# An antibody at the strand edge of a Rieske domain

A histidine in the target's opening strand sat at the heart of this site, offering its backbone to one antibody loop and touching another. The target was a Rieske domain-containing protein from Ktedonobacterales, and the binder an antibody Fv.

Target sequence: MQYHVCHESDIPRGERRSYTVKNIPITLIHSEHGEFYAIYSICPHQRGPLGEGTLTGLTEANQPGDEFGYSRAGEIIRCPWHSFAFDVTTGSCLTAPDKYRVRTYQVKVDKQEVFLEI

Starting design: VH: QVQLVQSGAEVKKPGSSVKVSCKASGYTYTNDLSHWVRQAPGQGLEWMGVIDISNGKTDYNQRFKGRVTITADESTSTAYMELSSLRSEDTAVYYCARSSQYTGMMLYWGQGTLVTVSS VL: DIVMTQTPLSLSVTPGQPASISCRSSRSLVDSDGDILLHWYLQKPGQSPQLLIYKASILIIGVPDRFSGSGSGTDFTLKISRVEAEDVGVYYCSQSLEKPYTFGQGTKLEIK

Predicted structure:
Amino acid sequence: MQYHVCHESDIPRGERRSYTVKNIPITLIHSEHGEFYAIYSICPHQRGPLGEGTLTGLTEANQPGDEFGYSRAGEIIRCPWHSFAFDVTTGSCLTAPDKYRVRTYQVKVDKQEVFLEI
Amino acid sequence: QVQLVQSGAEVKKPGSSVKVSCKASGYTYTNDLSHWVRQAPGQGLEWMGVIDISNGKTDYNQRFKGRVTITADESTSTAYMELSSLRSEDTAVYYCARSSQYTGMMLYWGQGTLVTVSS
Amino acid sequence: DIVMTQTPLSLSVTPGQPASISCRSSRSLVDSDGDILLHWYLQKPGQSPQLLIYKASILIIGVPDRFSGSGSGTDFTLKISRVEAEDVGVYYCSQSLEKPYTFGQGTKLEIK
Repeated sequence: MQYHVCHESDIPRGERRSYTVKNIPITLIHSEHGEFYAIYSICPHQRGPLGEGTLTGLTEANQPGDEFGYSRAGEIIRCPWHSFAFDVTTGSCLTAPDKYRVRTYQVKVDKQEVFLEI
Repeated sequence: QVQLVQSGAEVKKPGSSVKVSCKASGYTYTNDLSHWVRQAPGQGLEWMGVIDISNGKTDYNQRFKGRVTITADESTSTAYMELSSLRSEDTAVYYCARSSQYTGMMLYWGQGTLVTVSS
Repeated sequence: DIVMTQTPLSLSVTPGQPASISCRSSRSLVDSDGDILLHWYLQKPGQSPQLLIYKASILIIGVPDRFSGSGSGTDFTLKISRVEAEDVGVYYCSQSLEKPYTFGQGTKLEIK
């Protein structure tokens, strides 16, 4: 079932908004690259408020001693309670992908309006 | 939260004109369409026309035969509907509503303005 | 102009029972992109109209999921799986395929 949620300008790039859709707490994220993502707002670890977490990118080094690269701004969200980081595009936990995953939802943008598939 | 606030109720004589205002607040985009819809007592809804607030472009329901004029002031986010040569059958509640320029989705509605036309 | 015809014009329902409202258009409401430009509004007593369903089947956020819409072409249906007291009012279908936009006559829903 599809729901109309908001206009795309209601969530500037790099920001998020929390909604309740069909009694499900969902966080809608507008990445720095102009994409929308939707995740379940509650951290699977101990039910922390993941939707209120810090949006960041990903810091990487290919080998020990390499300079760090930064990518994917606004596509990583960190739970404020225990700092578990989740990829908003896949729902996977970066440091414990076999233990924790957050539900993601399909987002469609059509004519500047944002829709969720639940 | 988007809010549309309309001007107050009016009592008019046949042959006169009425101008209803609709001021929007609480939204962030400027390419918004302001629609006007009326409802005679005990009757259904009738679309009157639309203005694009950003450029002043209008479209009218030809049923009104040029009696309706819709204008806007972008700086105050206010749209206006003027209906001239009033008749008793123009007695109705007049609503403003907003949609994006790309959809016919009238998501936000004003509270309505009662216009009574009687001698 | 595209004529929108609703049936029934009045509906009285026992609380907890389903309700169904039909809307028929004089022309197909499918646009060149395949979108169905049929919408449903509810006007509760003493209130302005509010949009419930966009493009035949998409619910507006905040609308209970006991509401659903279906249909294509010229025949459309609004369903309420279990009617509640807050659902009373007049339901209108509307088309936005071409101007002037037009509405059905309305269906008044009441509780028995």

Every structure and effect on binding here was a model's prediction, presumably reasonable but never measured. Numbering ran sequentially along each chain, following no antibody scheme.

At the outset, light-chain CDR-L2 paired backbone to backbone with target Gln2 and His4, while heavy-chain CDR-H3 reached the target's Lys111–Gln112 loop. Each round edited the best design so far, the baseline.

## The opening strand and neighbouring loop

Round 1 put histidine in place of heavy-chain Tyr102, glutamate in place of heavy-chain Thr103, tryptophan in place of light-chain Tyr54 and glutamine in place of light-chain Ile58. The predicted effect was strongly negative. Both light-chain residues had rested against target Phe115, with Ile58 also covering target Gln2 through His4. Glutamine may have been too polar there, but no reliable pose emerged to check that.

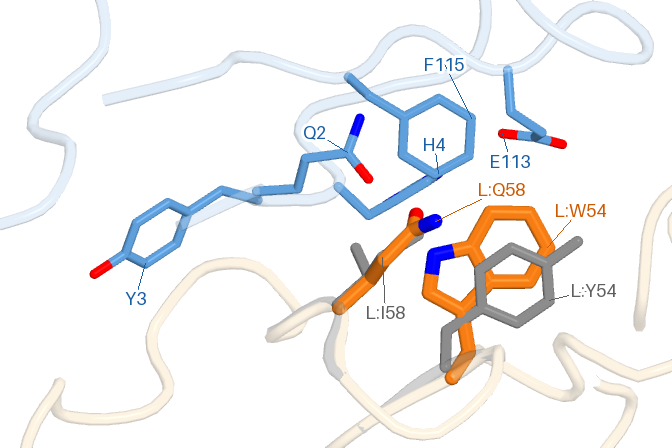
Glutamine in place of light-chain Ile58 and tryptophan in place of Tyr54, overlaid on the baseline pose, with old side chains gray, new ones orange and target residues, including His4 and Phe115, blue. In every panel, a dashed line is a polar contact in that particular model; the text counts only contacts that most of the models share.

Round 2 tried aspartate in place of heavy-chain Tyr29, asparagine in place of Tyr102 and isoleucine in place of Leu107, plus glycine in place of light-chain Ser57. It came out far behind in the prediction. The rings that had met target His7, Lys111 and Gln112 were gone, though the uncertain complex left the cause open.

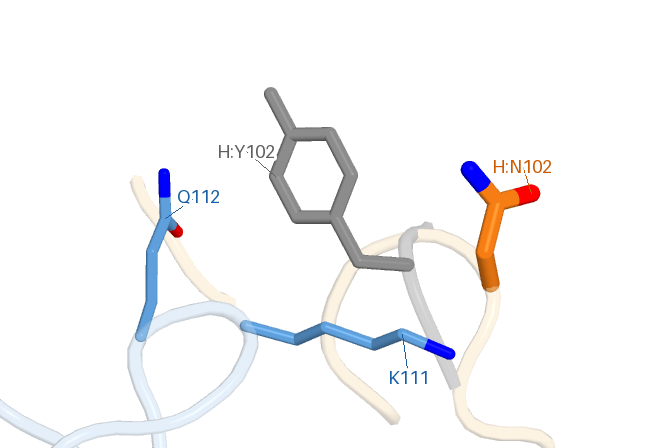
Asparagine in place of heavy-chain Tyr102, beside target Lys111 and Gln112.

In round 3, tyrosine in place of light-chain Leu59 and arginine in place of Ile60 were predicted to diminish binding. Tyrosine kept leucine's backbone hydrogen bonds and its contact with target Met1 and Tyr3. Arginine only grazed target His4, where isoleucine had nestled, making that lost nonpolar contact the likelier cause.

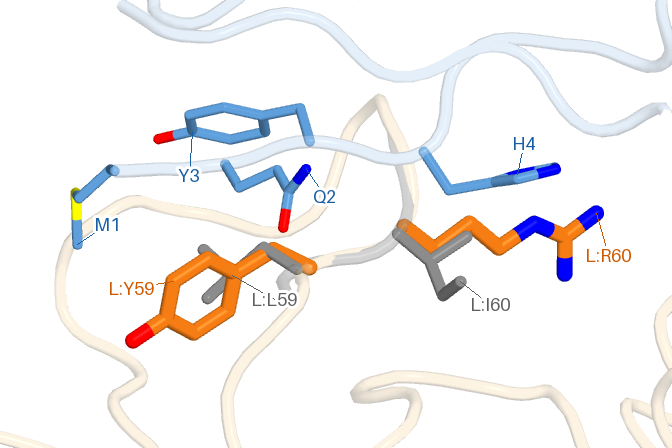
Tyrosine in place of light-chain Leu59 and arginine in place of Ile60, along target Met1 through His4.

Round 4 combined phenylalanine in place of heavy-chain Tyr29, alanine in place of Ser100 and histidine in place of Thr103 with threonine in place of light-chain Ile61. The predicted effect was heavily negative, and the antibody could not be placed with confidence. Ile61 had lain against target Val5, Tyr19 and Val21, a greasy patch that perhaps suited threonine poorly, although any of the edits could have contributed.

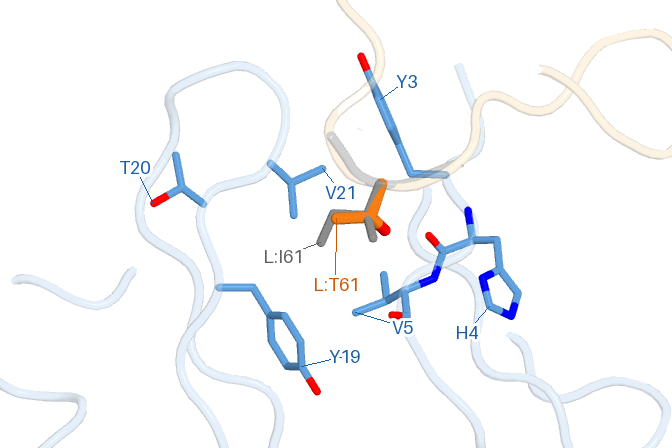
Threonine in place of light-chain Ile61, overlaid on the baseline pose near target Val5, Tyr19 and Val21.

Round 5, valine in place of light-chain Ile61, came out behind in the prediction. One carbon smaller, valine kept the backbone bond to target His4 and still touched Val5, but fell short of Tyr19 and Val21. New polar contacts to target Glu113 and Lys111 elsewhere apparently did not compensate.

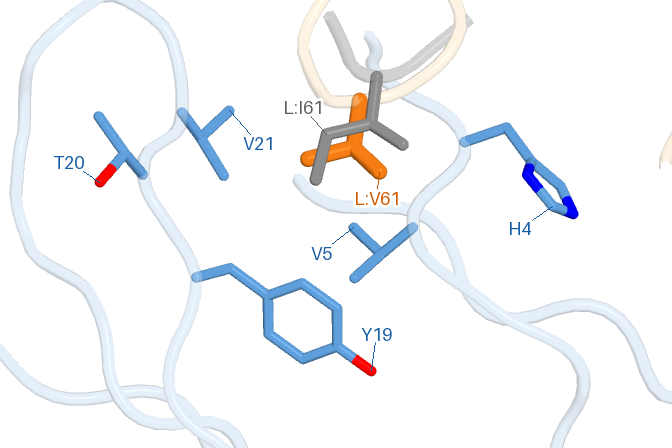
Valine in place of light-chain Ile61, with target His4, Val5, Tyr19 and Val21.

## Around the target's Lys111 loop

In round 6, glycine in place of heavy-chain Tyr102 was predicted to boost binding, and this became the baseline. Tyrosine had leaned on target Lys111 and Gln112, whereas glycine hydrogen-bonded to Lys111 through its backbone. Heavy-chain Tyr29 and Ser100 gained hydrogen bonds to target Asp10 and Glu113, respectively, although light-chain Asp35 lost its salt bridge to Lys111. Removing the ring may have let the heavy chain settle closer.

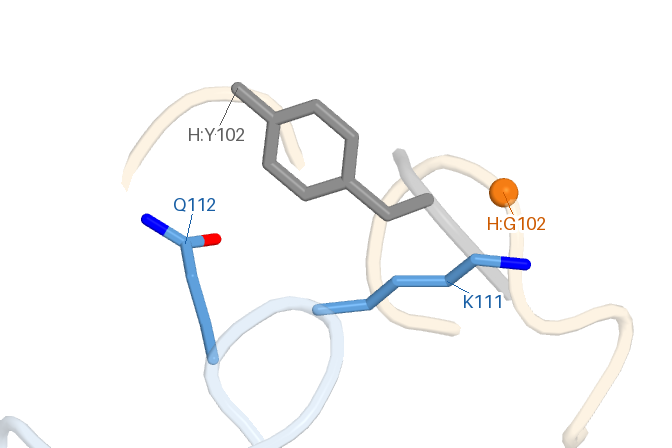
Glycine in place of heavy-chain Tyr102, beside target Lys111 and Gln112.

Round 7 brought proline in place of heavy-chain Ser100 and glutamate in place of Gln101. Together they were predicted to diminish binding sharply. No dependable structure resulted, but proline lacked the hydroxyl with which serine could bond to target Glu113. Gln101 had only brushed target Lys111.

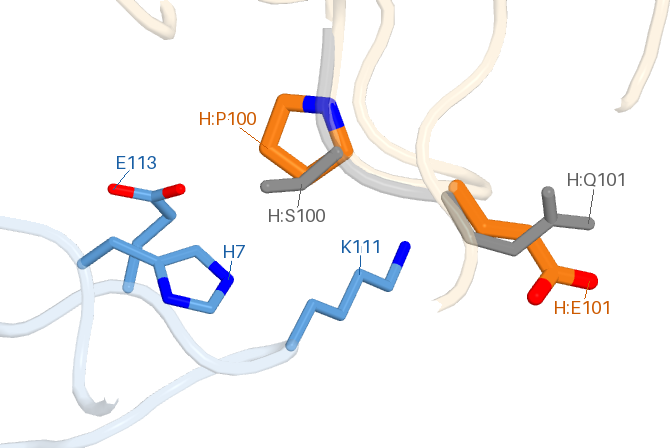
Proline in place of heavy-chain Ser100 and glutamate in place of Gln101, near target His7, Lys111 and Glu113.

Round 8 set leucine in place of heavy-chain Gly102 and proline in place of Leu107, with threonine in place of light-chain Ile58 and isoleucine in place of Leu59. The design fell far behind in the prediction. The edits touched both the residue bonded to target Lys111 and those lining the opening strand, and without a trustworthy pose their effects were inseparable.

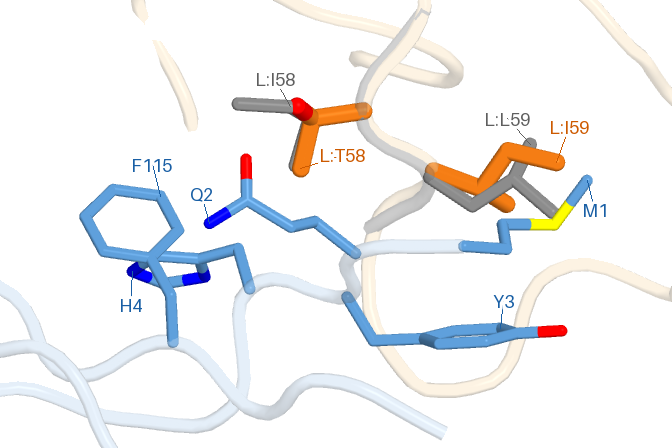
Threonine in place of light-chain Ile58 and isoleucine in place of Leu59, overlaid on the baseline pose by target Met1 through His4 and Phe115.

For round 9, serine in place of heavy-chain Gly102 and alanine in place of Thr103, the predicted effect was strongly negative. Serine lost glycine's backbone bond to target Lys111, and alanine lost threonine's contact with that same lysine. Heavy-chain Met105 gained contact with target Phe115, but holding Lys111 seemed to matter more.

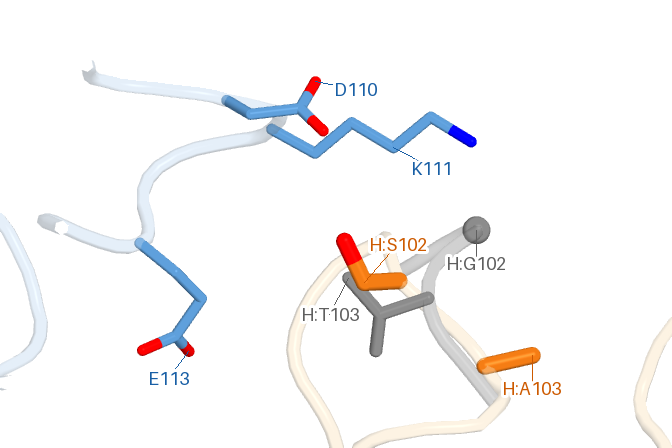
Serine in place of heavy-chain Gly102 and alanine in place of Thr103, near target Asp110, Lys111 and Glu113.

Round 10 introduced isoleucine in place of heavy-chain Asp52, arginine in place of Gly102 and proline in place of Thr103, plus glutamate in place of light-chain Asp33. This was predicted to diminish binding greatly, and gave no convincing pose. Neither aspartate had steadily touched the target, so suspicion fell on a positive charge and a stiffened backbone beside target Lys111.

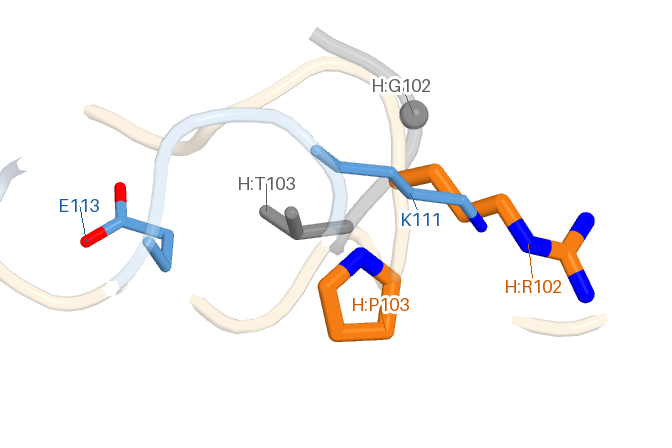
Arginine in place of heavy-chain Gly102 and proline in place of Thr103, overlaid on the baseline pose near target Lys111 and Glu113.

## Between target Asp110 and the opening strand

Round 11 used histidine in place of heavy-chain Thr103 and serine in place of Leu107, with threonine in place of light-chain Lys55 and histidine in place of Ile58. It came out far behind in the prediction. Losing the salt bridge from Lys55 to target Asp110, or isoleucine's cover over target Phe115, could have hurt, but the pose was too uncertain to tell.

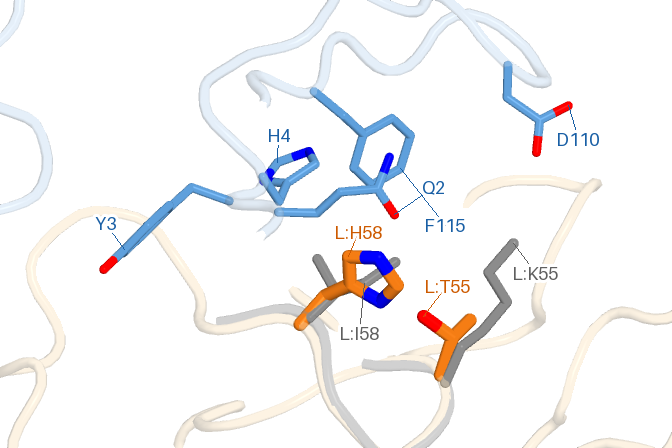
Histidine in place of light-chain Ile58 and threonine in place of Lys55, overlaid on the baseline pose near target Tyr3, Asp110 and Phe115.

Round 12, glutamate in place of light-chain Asp33 and phenylalanine in place of Leu59, came out ahead in the prediction, and both edits entered the baseline. Phenylalanine kept leucine's contacts along target Met1 through His4, while glutamate, like aspartate, found no lasting partner. Heavy-chain Asn31 came to rest on target Gln112, but light-chain Ile61 and Asp65 stopped packing against target His4 and Lys22, respectively. These shifts did not clearly explain the gain.

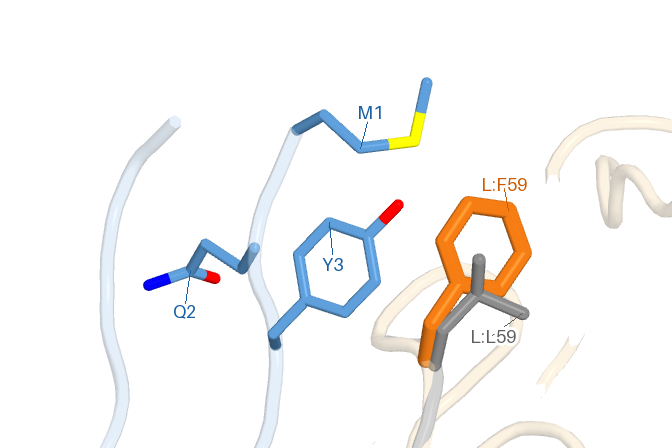
Phenylalanine in place of light-chain Leu59, beside target Met1, Gln2 and Tyr3.

Round 13 put glutamate in place of heavy-chain Thr103, and the predicted effect was strongly negative. Glutamate kept threonine's contact with target Lys111 and added a salt bridge to it, but also sat near target Asp110, and heavy-chain Gly102 lost its backbone bond. Repulsion and that lost bond plausibly outweighed the attraction.

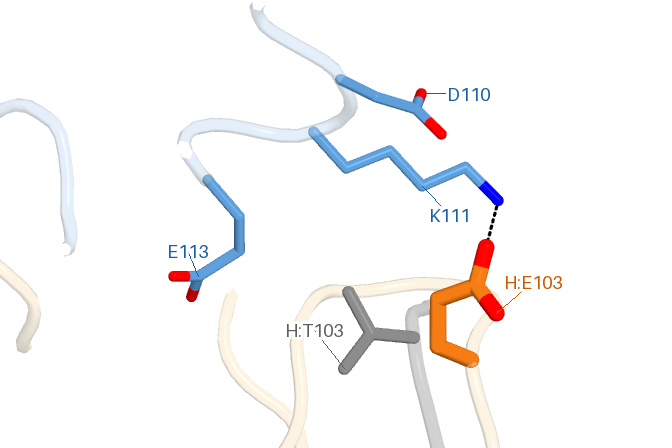
Glutamate in place of heavy-chain Thr103, near target Asp110, Lys111 and Glu113.

Round 14 joined alanine in place of heavy-chain Thr58 and threonine in place of Ser100 with leucine in place of both light-chain Ala56 and Phe59. The predicted effect was positive, and all were kept. Thr100 preserved the hydrogen bond to target Glu113 and now leaned on target His7, perhaps through its extra methyl. Leu59 matched phenylalanine's contacts, while the other edited residues made no steady ones. Light-chain Ile58 and Asp65 regained target His4 and Lys22, respectively, as heavy-chain Asn31 lost its packing on target Gln112. No single edit could claim the credit.

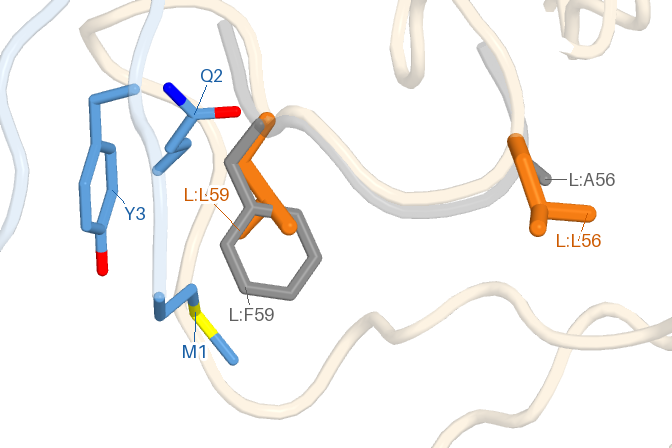
Leucine in place of light-chain Phe59 and Ala56, with target Met1, Gln2 and Tyr3.

## The whole interface

The round 14 design was the overall best, far ahead of the start in the prediction and with a confidently modelled interface. It carried heavy-chain Ala58, Thr100 and Gly102, and light-chain Glu33 and Leu56.

Final design: VH: QVQLVQSGAEVKKPGSSVKVSCKASGYTYTNDLSHWVRQAPGQGLEWMGVIDISNGKADYNQRFKGRVTITADESTSTAYMELSSLRSEDTAVYYCARSTQGTGMMLYWGQGTLVTVSS VL: DIVMTQTPLSLSVTPGQPASISCRSSRSLVDSEGDILLHWYLQKPGQSPQLLIYKLSILIIGVPDRFSGSGSGTDFTLKISRVEAEDVGVYYCSQSLEKPYTFGQGTKLEIK

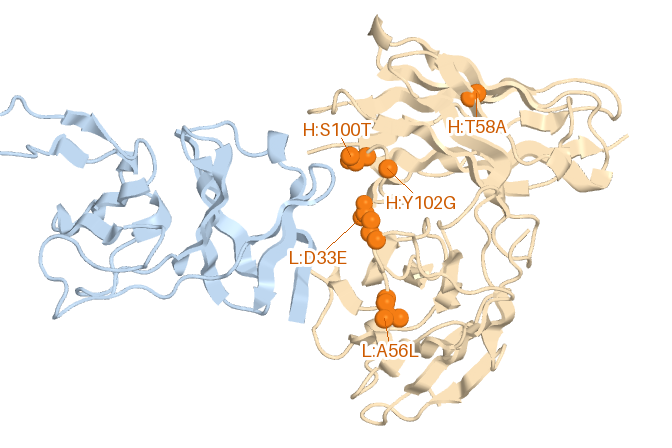
The final complex, with the target pale blue, the binder pale orange and side chains differing from the start as orange spheres.

Along the target's opening strand, the predictions favored backbone pairing flanked by hydrophobic light-chain residues: Ile58 and Tyr54 on target Phe115, leucine or phenylalanine at 59, Ile60 on target His4, and Ile61 reaching target Tyr19 and Val21. Light-chain Lys55 supplied a positive partner for target Asp110.

On the heavy chain, they favored glycine at 102, Thr103 against target Lys111, and a small hydroxyl side chain at 100 for target Glu113. Tyr29 stayed against target His7 and Asp10, and Met105 against target His4 and Glu113.

The predictions argued against shortening light-chain Ile61 or placing an acid at heavy-chain 103. Less certainly, because those edits came in groups, they disfavored polar replacements at light-chain 58 and 60, and proline in CDR-H3.